The target is a bacterial VRR-NUC domain-containing protein, and the sequence used here may be just one domain of it. The site is a surface formed by two helices, a strand and the neighboring loops, where aromatic and aliphatic side chains lie beside several basic ones. The binder is a nanobody.

Target sequence: MPKKKKPLIPLLPEVMDFRLANDERLEKKIQSDIMKYLKSVPYSSFAKIAQGPWSKDGVSDIVGCFYGRSVVMEVKRKTTEPTALQATYLNDNVKARGFSAVVRSVPDAKEVIRRIWFQIRNEI

Starting nanobody: QVQLVESGGGLVQPGRSLRLSCAASGYTLSDAGTAWYRQAPGKQRELVASIADFGLTAYADSVKGRFTISRDNGKNTVYLQMNSLKPEDTAVYYCNVQAGNYWGQGTQVTVSS

Predicted starting complex, target first:
Amino acid sequence: MPKKKKPLIPLLPEVMDFRLANDERLEKKIQSDIMKYLKSVPYSSFAKIAQGPWSKDGVSDIVGCFYGRSVVMEVKRKTTEPTALQATYLNDNVKARGFSAVVRSVPDAKEVIRRIWFQIRNEI
Amino acid sequence: QVQLVESGGGLVQPGRSLRLSCAASGYTLSDAGTAWYRQAPGKQRELVASIADFGLTAYADSVKGRFTISRDNGKNTVYLQMNSLKPEDTAVYYCNVQAGNYWGQGTQVTVSS
């Protein structure tokens, strides 16, 4: 049975949420180009997550790791925001000491990876 | 309109060095990851070295410690310094800009006695 809840779930401050470019393309196209960029990142492994029509658990569109650190990215268009379930998933990942982001363009994804690298490079 | 031109290949004796260059036009190399691949006759193309837009480098195990990738943003050029060359390094070397899947024409490196 579905559990319906409409909480206001703000993103935790640790969740990266960038709007560095005005990309007006379809979300699927933005997602595809972000995946192409991520394939160029050394020491990383990312997958695009396909979700079934009955699964609303909020798993991010892109899930992977970079130097063994969990990285999840929710892909949105400029004018849209994560759903309550998506925000919960992003927040839970940062609580587990992973990295979470909302990205709306390839420049946003680049900034996410850059910030992770400069945060972790002194720990590795 | 994007052009990648490799140069610096040649015939050298084992143990010697070569420096490959990849000059780009129509694309700013600091905007994306750039890589060197190589392909020997009868073999699949393999990644040799890469440099991310933010500067992180990675190398194939077979070349670690011998090859160095670098980028000169002022010249819009990526280099591959190849030291202690071995006959097994013989291949055509290709420059690749990963974001748009752009490739150069390749430059031949032959390491032989």

Residues are numbered sequentially along each chain, with no antibody numbering scheme. All structures here are computed, and every verdict on binding is a prediction from the modeled interface, with nothing measured.

On the target, one helix supplies Lys36, Tyr37, Lys39 and Ser40, and another supplies Lys110, Ile113, Arg114, Trp117 and Phe118. Phe66 lies on a strand, and Val41, Pro42, Tyr43 and Tyr67 lie in loops. The starting nanobody meets this surface with Ala52, Asp53, Phe54, Leu56 and Ala58 of CDR2, Asp31 of CDR1 and Gln98 of CDR3. Each mutant is made from the baseline, meaning the best design so far, and is compared with it.

The first mutant changes leucine 56 to tryptophan in CDR2, where the leucine nestles among the target's Pro42, Tyr43, Phe66, Tyr67 and Trp117. The replacement is predicted to be strongly deleterious, and the baseline stays. The mutant cannot be placed reliably on the target, so there are no new contacts to read. Tryptophan is hydrophobic like leucine, but its rigid double ring may be too large for the space between these residues.

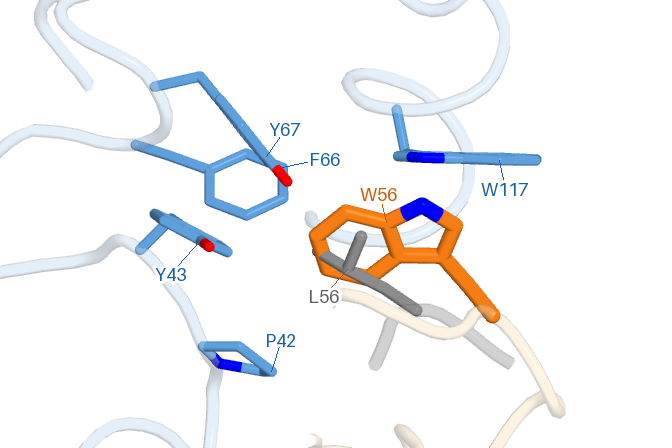
Leucine 56 to tryptophan beside Pro42, Tyr43, Phe66, Tyr67 and Trp117, with the old side chain in gray, the new one in orange and target residues in blue. Only one of the repeated predictions is pictured each time, with dashes for its possible hydrogen bonds; some don't hold up in repeat predictions, and the text doesn't count them.

In CDR3, the next replacement is glycine 100 to glutamate. The glycine has no lasting contact with the target. This mutant ranks far higher and becomes the baseline. The glutamate has no lasting contact either, so the contacts do not explain the gain. A negative charge might suit a site with so many lysines, or losing a flexible glycine might steady the loop, but both ideas are conjecture.

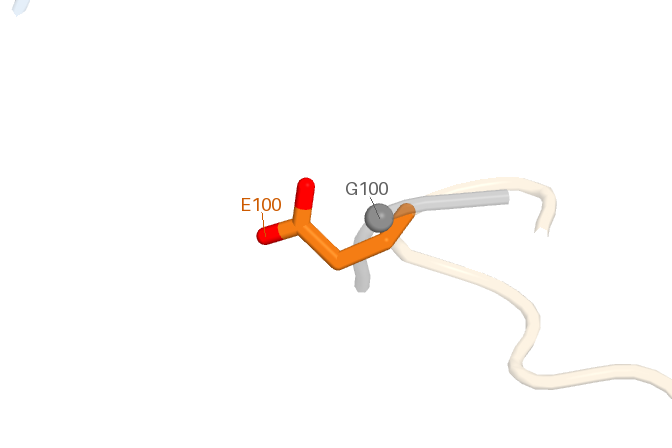
Glycine 100 to glutamate, with no target residue near enough to be drawn.

With Glu100 in place, the CDR2 replacement phenylalanine 54 to proline alters a ring that lies against the target's Val41, Phe66, Ile113 and Trp117. It is predicted to weaken binding greatly and is not kept. The proline touches only Arg114, and its neighbors rearrange. The binder's Ala52 leaves Pro42, and the backbone hydrogen bond to Lys110 passes from Asp31 to Ser30. Asp53 now bonds to Tyr37 through backbone and also leans on Lys110. Proline probably cannot reach into the hydrophobic patch, and its constrained backbone may reshape the loop as well.

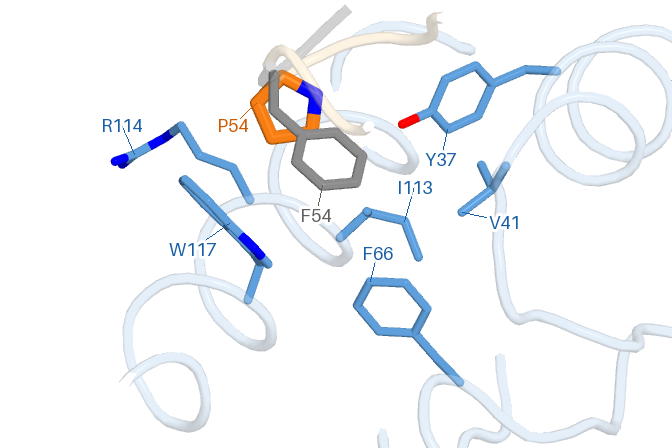
Phenylalanine 54 to proline, with the target's Tyr37, Val41, Phe66, Ile113, Arg114 and Trp117.

The CDR2 replacement serine 50 to asparagine concerns a residue that just grazes the target's Pro42. The prediction is neutral, so the serine stays. The asparagine brushes Ser40 as well as Pro42 without engaging either firmly. A slightly larger polar side chain seems to fit here while adding nothing useful.

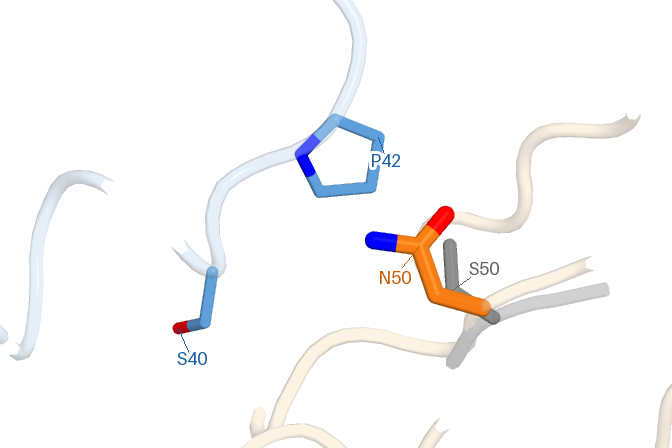
Serine 50 to asparagine, near the target's Ser40 and Pro42.

Another mutant changes leucine 56 to arginine, again at the side chain surrounded by the target's Pro42, Tyr43, Phe66, Tyr67 and Trp117. By the score it is far inferior, and it is dropped. The modeling yields no dependable binding arrangement. Arginine can stack on aromatic rings, but here the cost of fitting a long, charged group into a nonpolar hollow probably outweighs that.

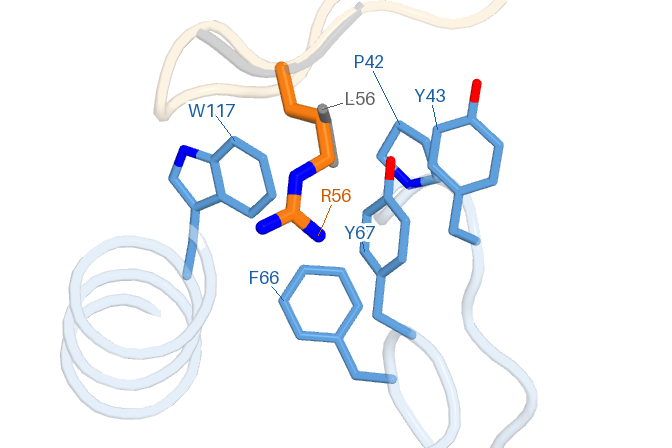
Leucine 56 to arginine, laid onto the earlier design's pose beside the target's Pro42, Tyr43, Phe66, Tyr67 and Trp117.

The replacement phenylalanine 54 to tyrosine adds a hydroxyl to the ring that rests on the target's Val41, Phe66, Ile113 and Trp117. The mutant ranks far lower, leaving the baseline as it is. The tyrosine keeps Ile113 and Trp117 but trades Val41 and Phe66 for Arg114 and Phe118. The binder also loses the hydrogen bonds from Asp31 to Lys110 and from Asp53 to Tyr37, along with the contact between Ala52 and Pro42. The hydroxyl likely finds neither room nor a partner in the patch, so the ring moves along the helix and disturbs its neighbors.

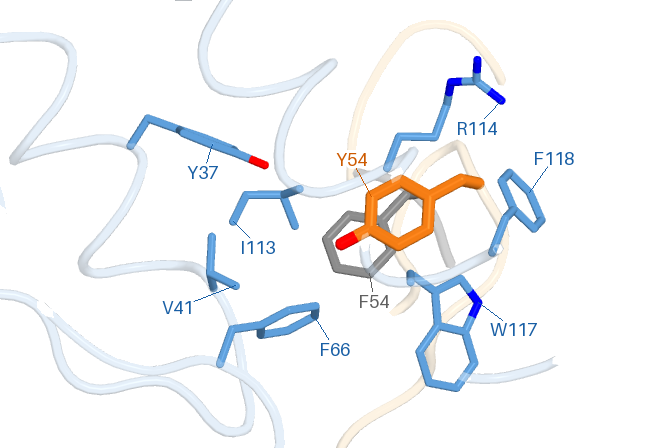
Phenylalanine 54 to tyrosine, with the target's Tyr37, Val41, Phe66, Ile113, Arg114, Trp117 and Phe118.

Next comes serine 50 to phenylalanine, at the position in light contact with the target's Pro42. A large loss of binding is predicted, and the mutant is set aside. No trustworthy model of the complex emerges. Since asparagine is tolerated here, the likely problem is bulk: the gap next to Pro42 may admit a small side chain but not an aromatic ring.

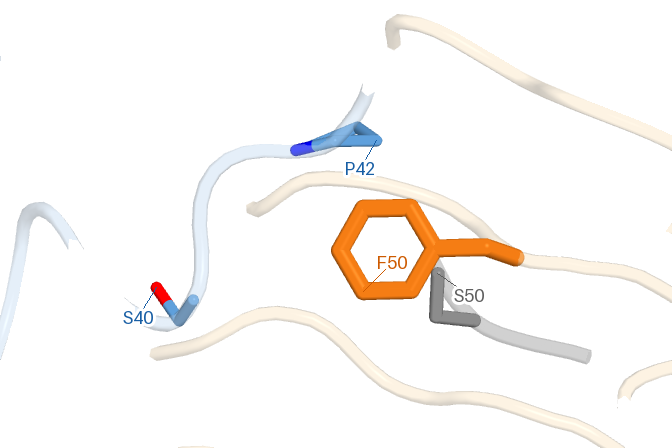
Serine 50 to phenylalanine, shown with Ser40 and Pro42 of the target.

The replacement leucine 56 to phenylalanine puts a ring where the leucine meets the target's Pro42, Tyr43, Phe66, Tyr67 and Trp117. This is predicted to diminish binding sharply, so the leucine is retained. The mutant's position on the target is again uncertain. Phenylalanine is uncharged and smaller than tryptophan, which suggests that the hollow is selective for shape. A pocket lined with aromatic residues does not necessarily have space for another.

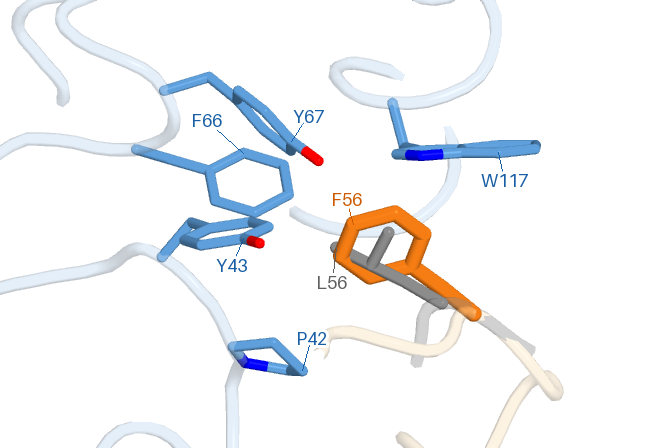
Leucine 56 to phenylalanine, among the target's Pro42, Tyr43, Phe66, Tyr67 and Trp117.

In CDR1, the replacement aspartate 31 to tryptophan changes a residue whose backbone forms a hydrogen bond with the target's Lys110. The mutant ranks about level with the baseline and is not adopted. The tryptophan makes the same backbone bond. That probably explains why so different a side chain is tolerated, and it suggests that the aspartate's charge contributes little despite the nearby lysine.

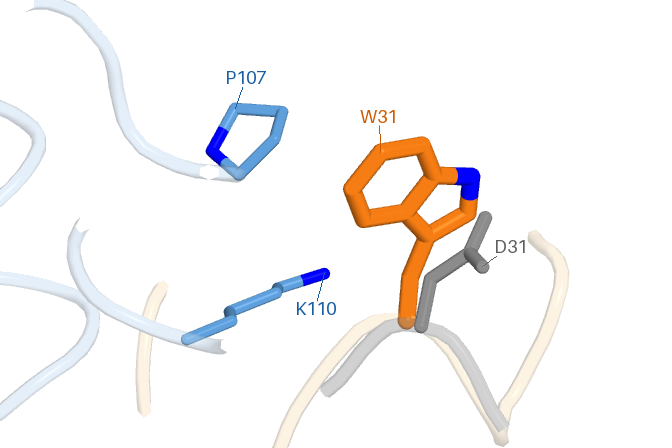
Aspartate 31 to tryptophan, near the target's Pro107 and Lys110.

The replacement leucine 56 to methionine brings a flexible, unbranched chain to the leucine's place among the target's Pro42, Tyr43, Phe66, Tyr67 and Trp117. It is predicted to be highly deleterious and is not carried forward. The methionine still reaches the aromatic residues but loses Pro42. Elsewhere, the binder's Glu100 gains a salt bridge with the target's Lys36, which is not enough to compensate. Taken with tryptophan, arginine and phenylalanine, this result suggests that leucine's compact, branched shape matters as well as its hydrophobicity.

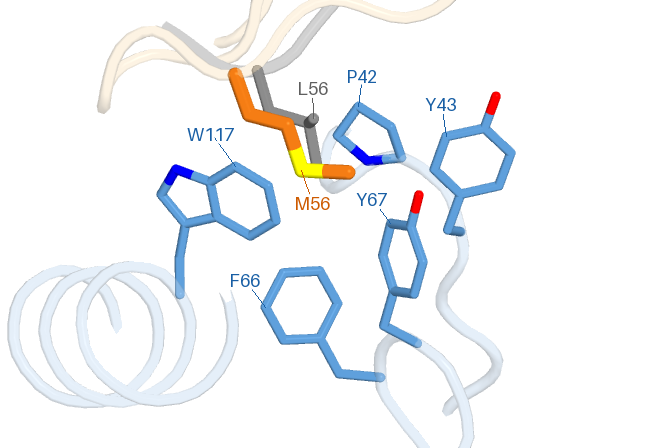
Leucine 56 to methionine, with Pro42, Tyr43, Phe66, Tyr67 and Trp117 of the target.

The following mutant changes alanine 32 to serine, at a CDR1 residue with no consistent target contact. It is predicted to boost binding and becomes the baseline, now carrying Ser32 and Glu100. The serine lightly touches the target's Ser40. A small hydroxyl may suit this polar edge of the site or help settle the loop, though so faint a contact is only a partial explanation.

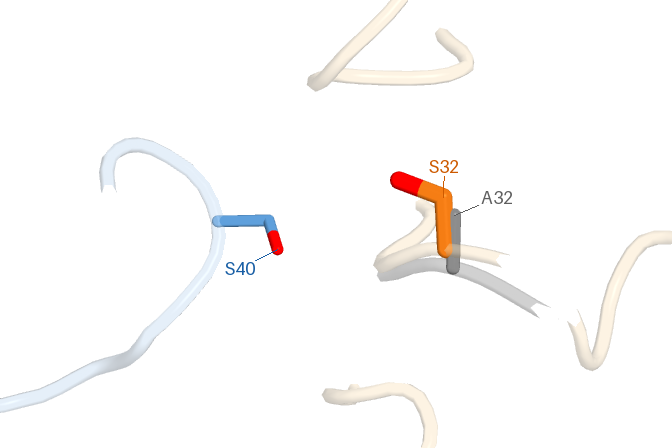
Alanine 32 to serine, next to the target's Ser40.

Back in CDR2, the replacement alanine 52 to tyrosine enlarges a side chain that sits against the target's Pro42. The mutant is far inferior by the score, and the alanine stays. No convincing placement on the target is found. The alanine's methyl group already reaches the proline, so a tyrosine ring would probably hold the two surfaces apart.

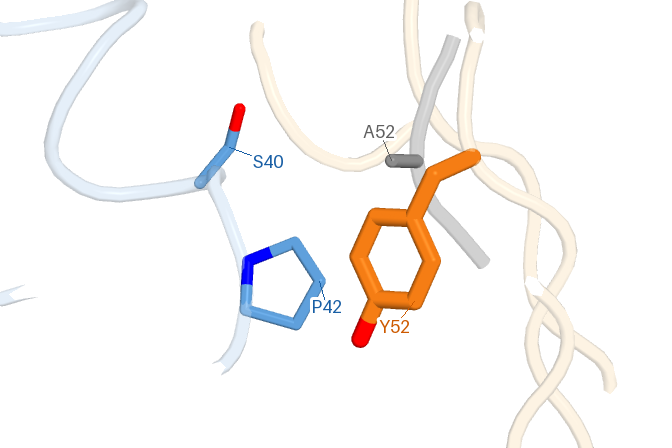
Alanine 52 to tyrosine, near Ser40 and Pro42 of the target.

The CDR1 replacement glycine 33 to aspartate adds a side chain where the glycine skims the target's Ser40. It ranks much lower and is discarded. The nanobody adopts a different pose, in which the aspartate lies against Trp117. The original pose may leave no room for a charged side chain so near the target, or the loop may need a backbone shape that glycine adopts easily.

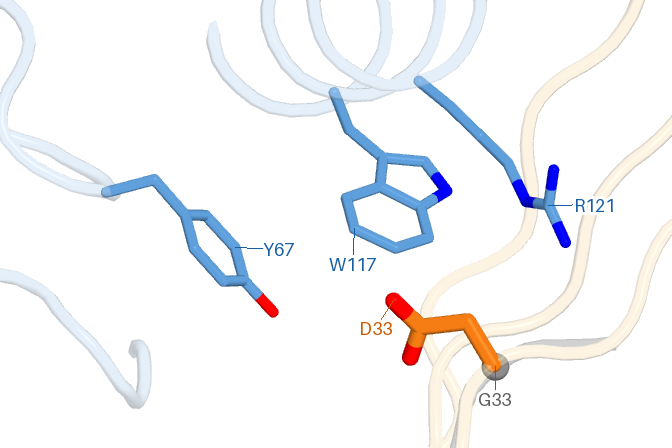
Glycine 33 to aspartate, with the old binder laid onto the new pose and the target's Tyr67, Trp117 and Arg121 drawn.

The replacement phenylalanine 54 to methionine exchanges the ring touching the target's Val41, Phe66, Ile113 and Trp117 for a nonpolar chain. Binding is predicted to weaken, though not drastically, and the baseline is unchanged. Of those partners the methionine keeps only Trp117, and the binder's Ala99 also loses its contact with Lys36. Together with proline and tyrosine, this suggests that the patch needs a broad, flat and wholly nonpolar side chain, which methionine only partly imitates.

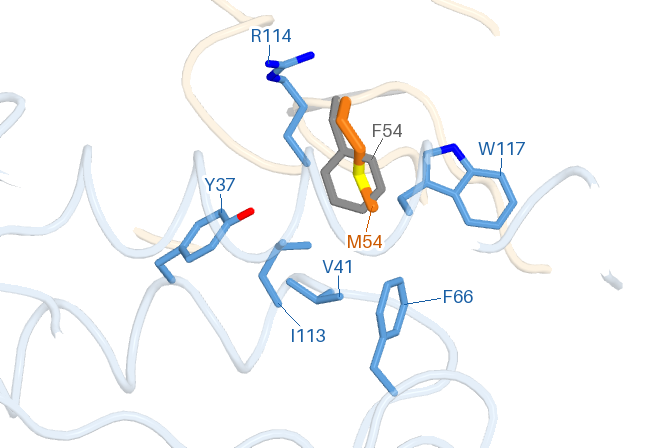
Phenylalanine 54 to methionine, with the target's Tyr37, Val41, Phe66, Ile113, Arg114 and Trp117.

In CDR3, the replacement alanine 99 to lysine affects a residue that rests on the target's Lys36 in the current baseline. The predicted effect is strongly deleterious, so it is not kept. The new lysine contacts Tyr37 and Val106 instead of Lys36. Repulsion between like charges may turn it away, although its greater length could also be responsible.

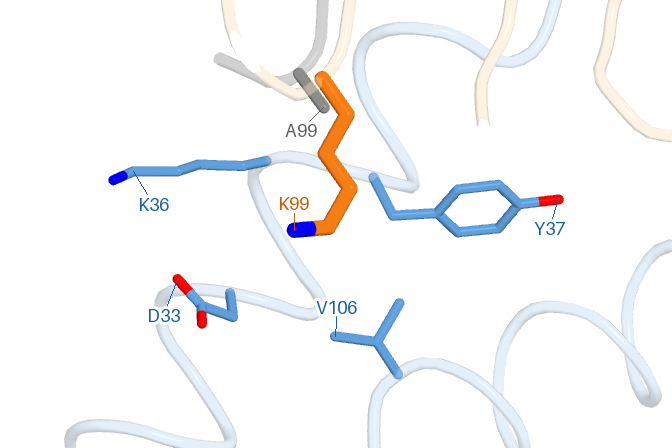
Alanine 99 to lysine, with the target's Asp33, Lys36, Tyr37 and Val106.

One residue earlier, the replacement is glutamine 98 to proline, where the glutamine lies against the target's Ser40. This mutant is superior by the score and becomes the baseline, with Pro98 joining Ser32 and Glu100. The proline keeps the Ser40 contact, while the binder's Ala58 loses Pro42 and stays on Tyr43. No new contact accounts for the gain. One possibility is that proline stiffens this short CDR3 in a shape that suits the target.

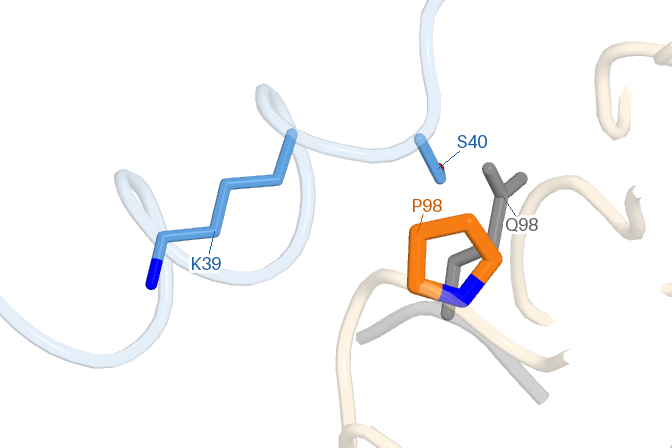
Glutamine 98 to proline, beside the target's Lys39 and Ser40.

The CDR2 replacement threonine 57 to alanine trims a residue that only brushes the target's Tyr43. No real change in binding is predicted, and the threonine remains. The alanine has the same marginal contact, suggesting that the threonine's hydroxyl and branch do little at the interface.

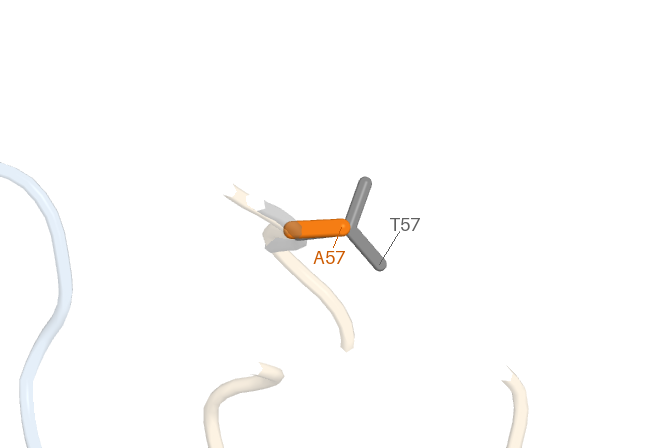
Threonine 57 to alanine, with no target residue within drawing range.

Next door, the replacement alanine 58 to phenylalanine enlarges a side chain in contact with the target's Tyr43. It is predicted to be neutral and is not taken up. The phenylalanine also lies against Tyr43 and gains no other partner. This position is probably at the open rim of the interface, where a ring fits without adding much.

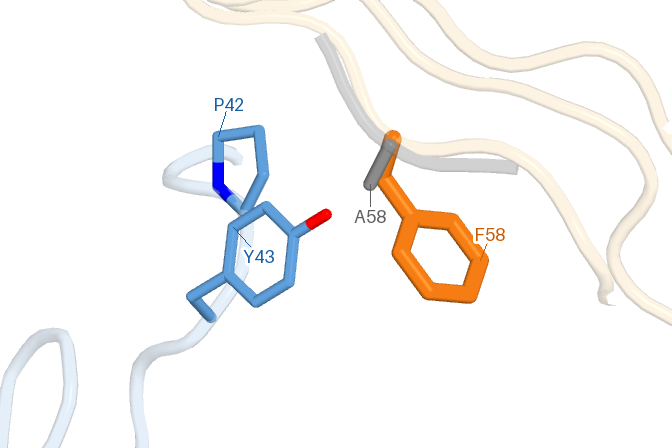
Alanine 58 to phenylalanine, near the target's Pro42 and Tyr43.

The replacement threonine 57 to valine swaps a hydroxyl for a methyl group on the residue that grazes the target's Tyr43. Mutant and baseline rank about the same, so the baseline stands. The valine touches Tyr43 just as lightly. As with alanine, the side chain appears too peripheral for its chemistry to matter much.

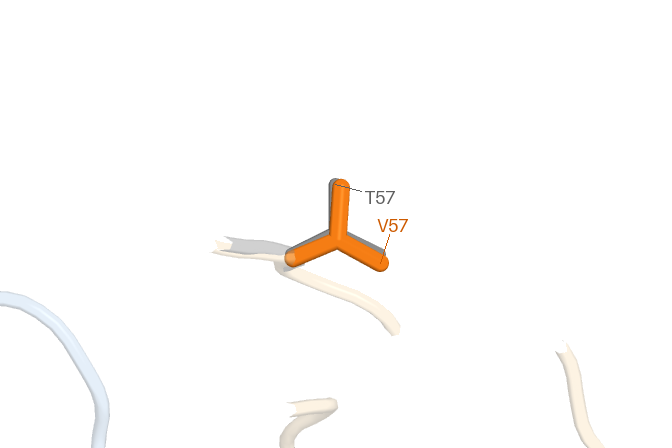
Threonine 57 to valine, with no target residue close enough to show.

The best design overall carries alanine 32 to serine, glutamine 98 to proline and glycine 100 to glutamate. It ranks far higher than the starting nanobody, and its interface is predicted with confidence.

Final nanobody: QVQLVESGGGLVQPGRSLRLSCAASGYTLSDSGTAWYRQAPGKQRELVASIADFGLTAYADSVKGRFTISRDNGKNTVYLQMNSLKPEDTAVYYCNVPAENYWGQGTQVTVSS

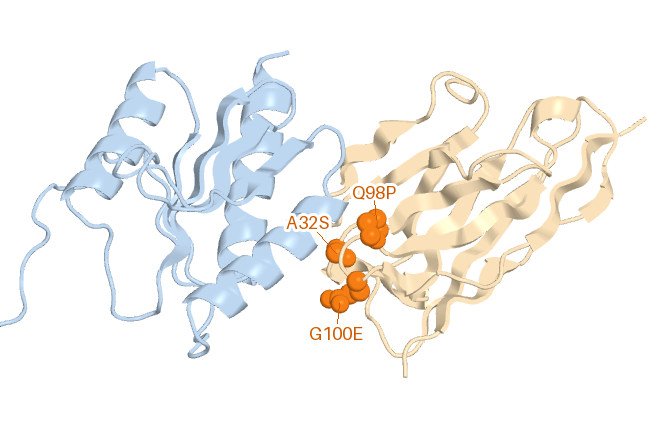
The whole final complex, with the target in pale blue, the binder in pale orange and the side chains that differ from the start as orange spheres.

The predictions favor a binder that fills this target's hydrophobic surface with closely fitting side chains from CDR2. Position 54 is best served by phenylalanine, against the target's Val41, Phe66, Ile113 and Trp117. Position 56 is best served by leucine, among Pro42, Tyr43, Phe66, Tyr67 and Trp117. Every replacement tried at either position ranks lower, even the conservative ones. Around this core, the final model has Ala52 on Pro42, Ala58 on Tyr43 and Pro98 on Ser40. Asp53 forms a hydrogen bond with Tyr37, and backbone hydrogen bonds link Asp31 to Lys110 and Gly33 to Ser40.

The predicted gains lie outside the core, in serine at binder position 32, proline at 98 and glutamate at 100. They may act through loop shape or charge, since they add little direct contact. Positions 31, 57 and 58 tolerate the replacements tried without benefiting from them. The predictions favor keeping positions 50 and 52 small and position 33 a glycine. They argue against aromatic bulk at 50, 52 or 56, a charged side chain at 33 or 56, a hydroxyl on the ring at 54, and a lysine at 99 beside the target's Lys36.